Target, an HTH AsnC-type domain-containing protein from Pseudomonadota: MLKSALDSFDQSIIDILLIDSRTSLRAIGAEIGLTAPAVRDRILRMEDTGIIEGFSVRLNARALGFMLEAILNVEPLPGRLKEVEQILRDTPEVLECSVVTGNDCFVARFVLKDVGDLDRILEPLHNVARTKTSIVHRKPIPSRRPPF

Starting design, an 83-residue minibinder: GDDSDDRARDLRRILAAAIEVARHAARHGLRAKEFTVPLPAGGRTVRVDVHFDPEEDVWIAEFEHRGFDYTIPLDDRIVAALR

Predicted starting complex, target first:
């Protein structure tokens, strides 16, 4: 796939920001050989074109007391797809959820403070879906940027 | 407690039993064991399979409870969560 408008400077800026987005424009420029205004203009362009979606914080769920992470596969019973979607949306422990092709299946990632929370979180799905909950053992490949 | 407390106690009971069965199976050189866990209310029981995953070096519990399927690694985090 051709990625128009991203050059090596753009890629370097993205890599620096992915490590620490609070890095100053001057510090970025010093590292890659651009002025601070030039770095700023490139960042603004990447935001304007949608390459950079925004800036936020990453949170450590374990430090917040969420000691476990789980993957939830949900297969709604016939006619229950919208009900299941709403239940998942209303469950704050669900951090992300996707619909995957085939059988209208939801795949959600969620966090727990203890194993006893599993039943409480799943209870609203009783009789409206089949579920499989897999507790994450380890993450050999952490989240990372796509190749570009 | 309320119904949610009873269900949470069921899961903790199931997993505590699974840990002990996995430890016993490991001591006897087994890589898998099927057993049942009695639950206090209504004379219900849960069938539990534990098996060893040699690639991840962990025992895994698989069971169905109240219509939900679970696959849970019996690792240090699960043991800690049962305290």
């Amino acid at each position: 796939m051709l990625k128009s408008a991203l050059d090596s400077f753009d890629q370097s800026i993205i890599d620096i920001l992915l490590i620490d987005s609070r890095t100053s424009l001057r510090a970025i420029g010093a590292e890659i050989g651009l002025t601070a205004p030039a770095v700023r203009d490139r960042i603004l362009r990447m935001e304007d074109t949608g390459i950079i979606e925004g800036f936020s914080v990453r949170l450590n769920a374990r430090a917040l007391g969420f000691m476990l992470e789980a993957i939830l596969n949900v297969e709604p019973l016939p006619g229950r797809l919208k009900e299941v979607e709403q239940i998942l949306r209303d469950t704050p422990e669900v951090l992300e959820c996707s619909v995957v092709t085939g059988n209208d299946c939801f795949v959600a990632r969620f966090v727990l403070k203890d194993v006893g929370d599993l039943d409480r979180i799943l209870e609203p799905l009783h009789n409206v879906a089949r579920t499989k909950t897999s507790i994450v053992h380890r993450k050999p490949i952490p989240s990372r940027r796509p190749p570009f | 407690g309320d119904d949610s407390d009873d269900r949470a106690r069921d899961l903790r009971r199931i997993l505590a039993a699974a840990i002990e069965v996995a430890r016993h199976a490991a001591r006897h050189g087994l890589r898998a064991k099927e057993f049942t866990v009695p639950l206090p209310a209504g004379g219900r029981t849960v069938r539990v399979d534990v098996h060893f995953d040699p690639e991840e070096d962990v025992w895994i519990a698989e069971f169905e409870h109240r219509g939900f399927d679970y696959t849970i690694p019996l690792d240090d985090r699960i043991v800690a969560a049962l305290r």

The site lay toward the target's C-terminus. It took in the helix from Val115 to Leu125, the strand from Thr131 to Ile135 and the loops around them, along with Arg62, Met67 and Leu68. All structures here, and every judgment of whether a change helped, hurt or preserved binding, came from computation rather than experiment. Each mutant was built on, and compared with, the best design so far, which I'll call the template. At first that was the starting design, which had no reliable docked pose.

T71S improved predicted affinity over the starting design. The binder now settled onto the target, with Ser71, in its fourth strand, making backbone-to-backbone hydrogen bonds to the target's Thr133 and Ile135 and resting against Ser134. This is how two strands pair to extend a sheet across an interface. Threonine has the same backbone groups, and there was no earlier pose to compare, so the contacts did not reveal why losing a methyl helped. T71S became the template.

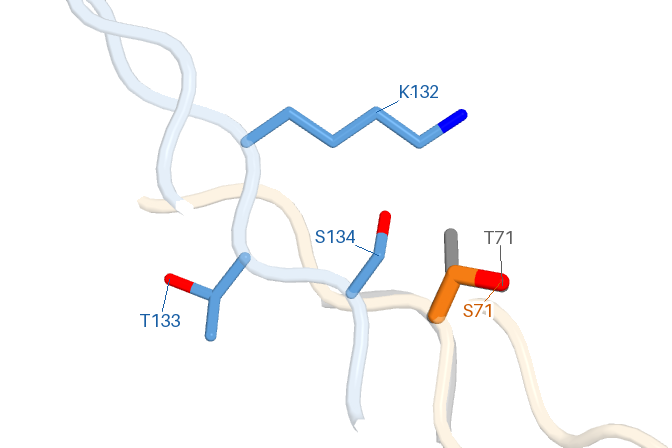
T71S beside the target's Lys132, Thr133 and Ser134, with the old side chain in gray, the new one in orange and target residues in blue. Dashes in these pictures mark polar contacts in a single prediction; the text counts only contacts that most of the models share.

Predicted binding after I72L was far weaker. Ile72, next along the binder strand, had packed against the target's Ile135, and with leucine the complex lost its defined pose. The two side chains are the same size, but isoleucine branches at the beta carbon and favors strands, so shape or backbone preference probably mattered. Ile72 stayed.

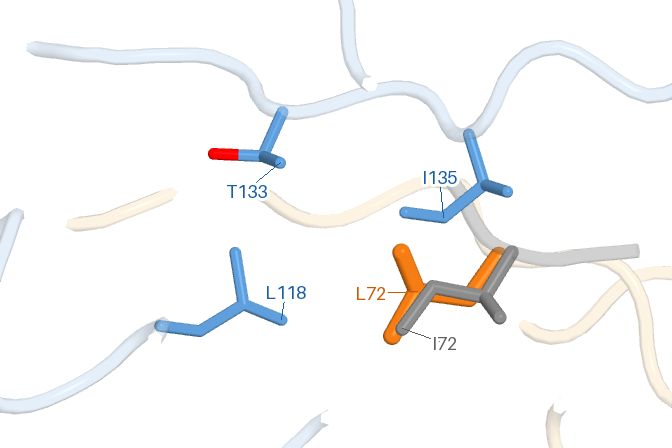
I72L with the target's Leu118, Thr133 and Ile135.

F68V made the binder a far poorer partner for the target in the model. The binder's Phe68, on the same strand, had lain against the target's Leu122, Leu125, His126 and Thr131, between helix and strand. The valine mutant could not be placed reliably. That largely nonpolar pocket seemed to suit a phenyl ring, whose reach and flat face valine lacks. The mutation was dropped.

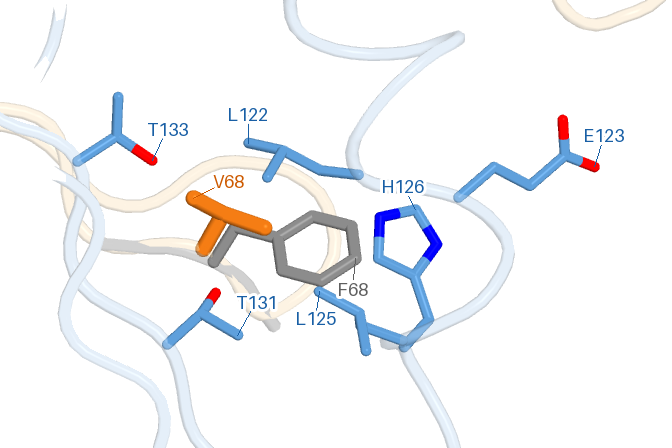
F68V with the target's Leu122, Leu125, His126 and Thr131 among the surrounding residues.

The S4E mutant was predicted to perform better than the template. Ser4, in the binder's first helix, had only grazed the target's Asp119, and Glu4 made no consistent target contact, so the interface did not explain the gain. One possibility is that a negative charge near the helix's N-terminus stabilized it. S4E was carried forward.

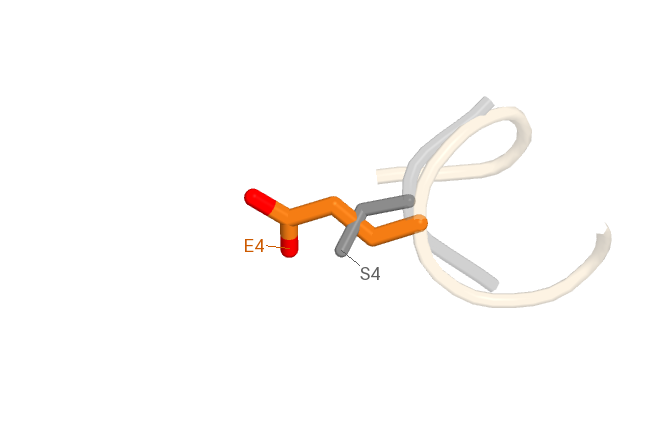
S4E, with no target residue close enough to be drawn.

Checked in silico, Y70K+I78V looked like a wash. Tyr70, on the pairing strand, had packed against the target's Leu118, Leu122 and Thr133. Lys70 kept only Leu118 but added a salt bridge to Asp119. In the binder's second helix, Ile78 had packed on the target's Leu68, whereas Val78 just brushed Leu68 and Ile135.

The binder's first helix also changed contacts. Glu4 formed a salt bridge with the target's Arg120 while coming near the like-charged Asp117, Arg7 met Glu123, and Leu11 left Asp119. New charge pairs may have offset the lost packing, but the two mutations could not be judged separately. Neither was kept.

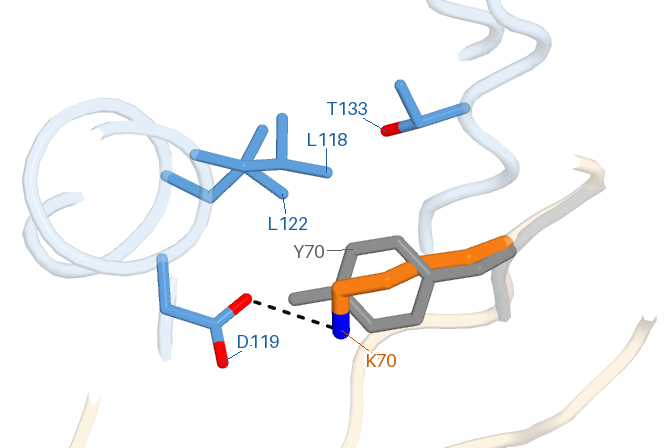
Y70K with the target's Leu118, Asp119, Leu122 and Thr133.

F68R diminished predicted affinity versus the template. Phe68's packing around the target's Leu122 and Leu125 gave way to a complex with no dependable pose. Arginine has the length that valine lacked, but its charged tip is costly to bury among leucines, so reach alone was apparently not enough. Phe68 stayed.

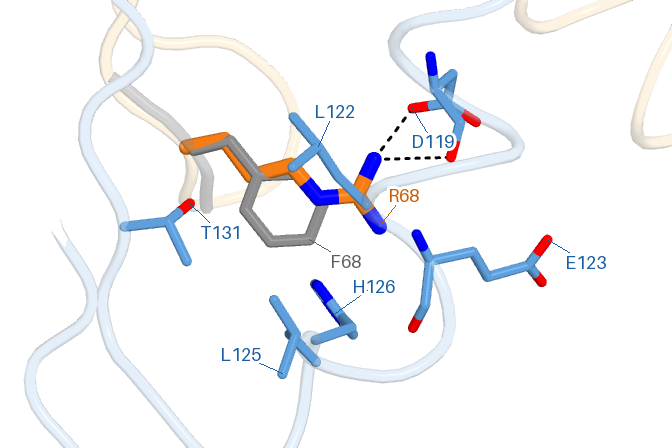
F68R near the target's Leu122, Glu123, Leu125, His126 and Thr131.

Computed binding after D69E was about the same. Both Asp69 and Glu69 hydrogen-bonded through their backbone to that of the target's Thr131 and Thr133, and both packed on Lys132. An extra methylene preserved the charge and left the strand pairing intact, which likely explains the tie. The template was unchanged.

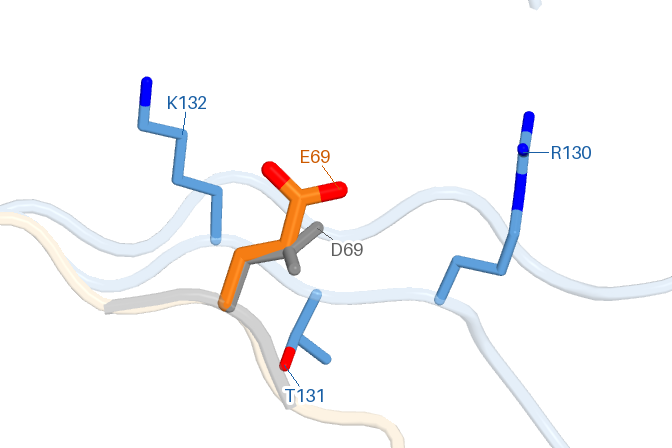
D69E beside the target's Arg130, Thr131 and Lys132.

F68W made the design a far poorer predicted binder. Where Phe68 had fitted against the target's Leu122, Leu125, His126 and Thr131, tryptophan left no convincing docked arrangement. The indole was probably too bulky or differently shaped for the pocket. With smaller, charged and larger replacements all losing, this looked like a close fit for phenylalanine, which was retained.

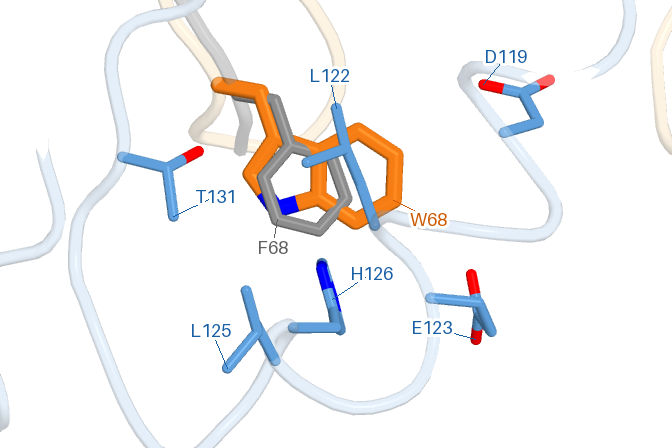
F68W near the target's Leu122, Leu125, His126 and Thr131.

The I78L mutant performed on par with the template in the prediction. Ile78's packing on the target's Leu68 became light contact with Leu68 and Val115. Meanwhile the binder's Arg77, Ala81 and Leu82 picked up packing on the target's Arg62, Leu68 and Val115, respectively. The second helix seemed able to redistribute its contacts at little cost, but with no gain, Ile78 stayed.

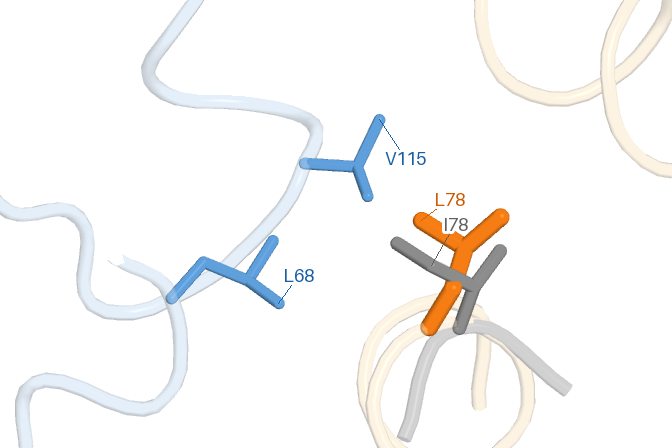
I78L with the target's Leu68 and Val115.

V58E looked like a downgrade in silico. Val58, in the binder's third strand, had packed on the target's His137, and the glutamate mutant had no well-defined pose. Replacing a compact, strand-favoring hydrophobe with a flexible acid may have disturbed that contact or the binder's own sheet. It was discarded.

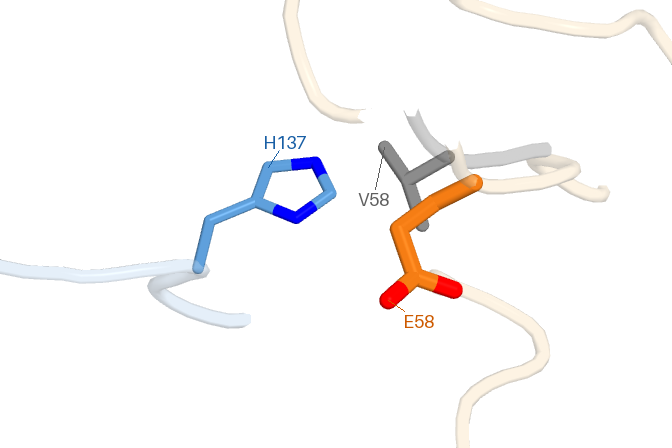
V58E with the target's His137.

Predicted affinity fell sharply with E56D+P73I. The binder's Glu56, in a loop, had formed a salt bridge with the target's Arg138, while Pro73, on the pairing strand, had packed on Ile135 and His137. The double mutant did not dock convincingly. Aspartate might have been too short for the bridge, and isoleucine lacks proline's rigid ring, but either or both could have been responsible. Neither was adopted.

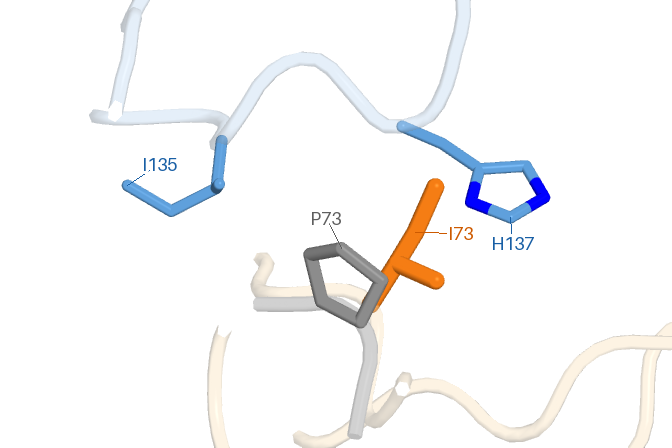
P73I with the target's Ile135 and His137.

Modelled binding after V58Y+F68W was far weaker. No stable pose remained to replace Val58's contact with the target's His137 or Phe68's with the pocket around Leu122. F68W had already caused a large drop alone, so this mutant said little about tyrosine at 58. The template stood.

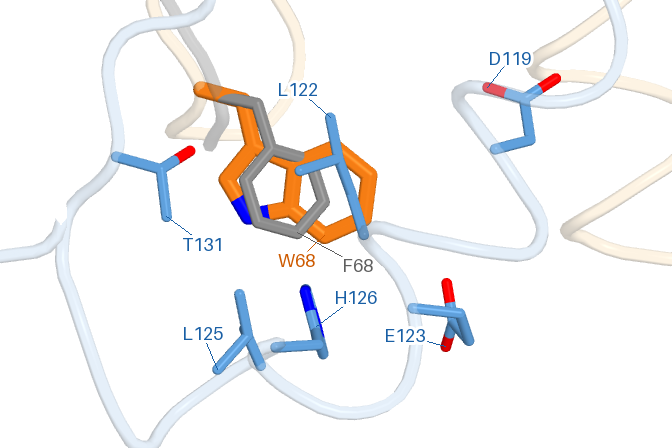
F68W with the target's Leu122, Leu125, His126 and Thr131 among its neighbors.

H65F made the design a far better predicted binder than the template. Position 65, in the binder's third strand, only skimmed the target's Asp119 as either histidine or phenylalanine, so direct contact did not account for it. The gains came elsewhere: the binder's Glu4 formed a salt bridge with the target's Arg120, Arg12 packed on Val115, and Glu56 packed on His137. Phenylalanine may have firmed up the binder's own packing and so positioned those residues better. H65F joined the template.

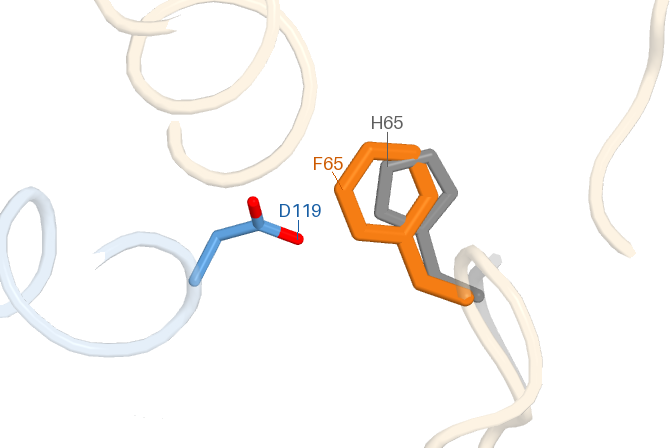
H65F near the target's Asp119.

The R66A+S71D mutant was computed to perform far worse than the template. Arg66, in the binder loop before the pairing strand, had packed on the target's Asp119, formed salt bridges with Asp119 and Glu123, and hydrogen-bonded through its backbone to His126. Ala66 kept only a faint contact with His126. Asp71 preserved serine's strand pairing and Ser134 contact, and added packing and a salt bridge with the target's Lys132.

The binder's Glu4 also lost the target's Arg120, and Arg12 lost Val115. Removing a positive charge from the target's acidic helix face seemed the likelier cause, though neither mutation was tested alone. Both were rejected.

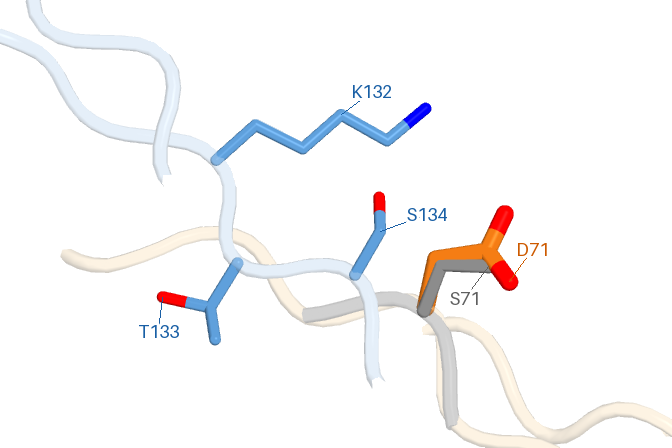
S71D beside the target's Lys132, Thr133 and Ser134.

In silico, D69E+A81N looked like an upgrade. Glu69 again made the same contacts as aspartate. In the binder's second helix, Ala81 had hardly reached the target's Asp114 and Val115, whereas Asn81 packed on both and hydrogen-bonded to the backbone of Lys113 and Val115. A short amide is well suited to exposed backbone groups where a loop enters a helix. Since D69E alone had been neutral, albeit on an earlier template, A81N probably supplied the gain. Both were carried forward.

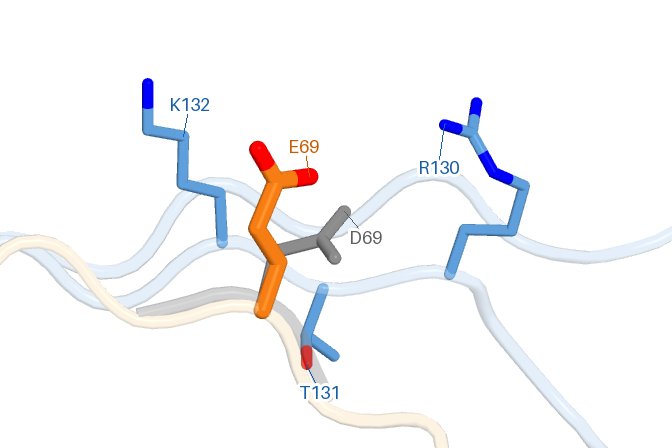
D69E next to the target's Arg130, Thr131 and Lys132.

R7N roughly retained the template's predicted affinity. Arg7, in the binder's first helix, had packed on the target's Asp119 and formed a salt bridge with it. Asn7 kept the packing and made a hydrogen bond instead. A neutral donor apparently sufficed, perhaps because the binder's Arg66 already paired with that aspartate. Arg7 stayed.

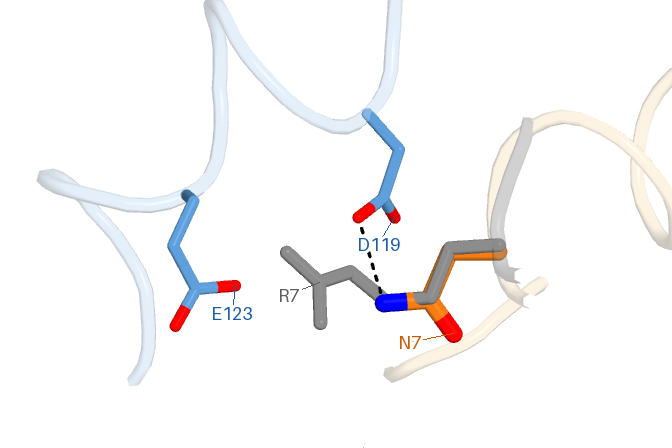
R7N with the target's Asp119 and Glu123.

The best design overall was S4E+H65F+D69E+T71S+A81N, which had a confidently modelled interface and far better predicted binding than the start: GDDEDDRARDLRRILAAAIEVARHAARHGLRAKEFTVPLPAGGRTVRVDVHFDPEEDVWIAEFEFRGFEYSIPLDDRIVANLR

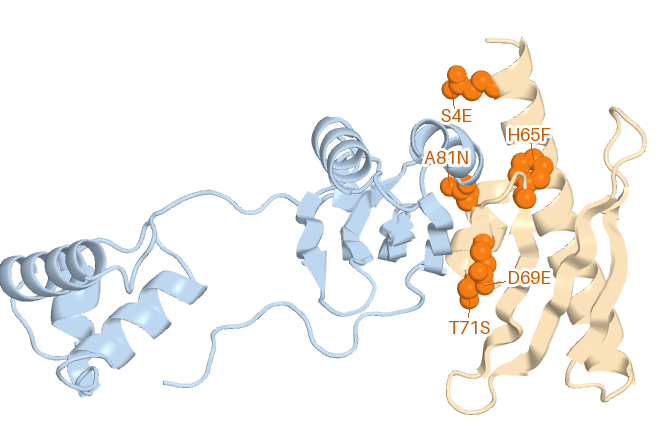
The whole final complex, with the target in pale blue, the binder in pale orange and side chains that differ from the start as orange spheres.

For this target, the predictions favored a binder strand paired with the target's Thr131 to Ile135, using the backbone of an acidic residue at 69 and serine at 71. Along that strand they favored Phe68 in the pocket by the target's Leu122 and beta-branched Ile72 against Ile135, while Val58 and Pro73 covered His137. Around this core, the best model placed the binder's Arg66 against the target's Asp119 and Glu123, Glu56 against Arg138, Glu4 against Arg120, and the Asn81 amide against the backbone of Lys113 and Val115. Phenylalanine was strongly preferred over histidine at 65, despite making little direct contact.

There was more latitude at binder positions 7, 69 and 78, and possibly 70. The predictions argued against a smaller, larger or charged replacement for Phe68, leucine at 72 and an acid at 58, and against the combinations E56D+P73I and R66A+S71D.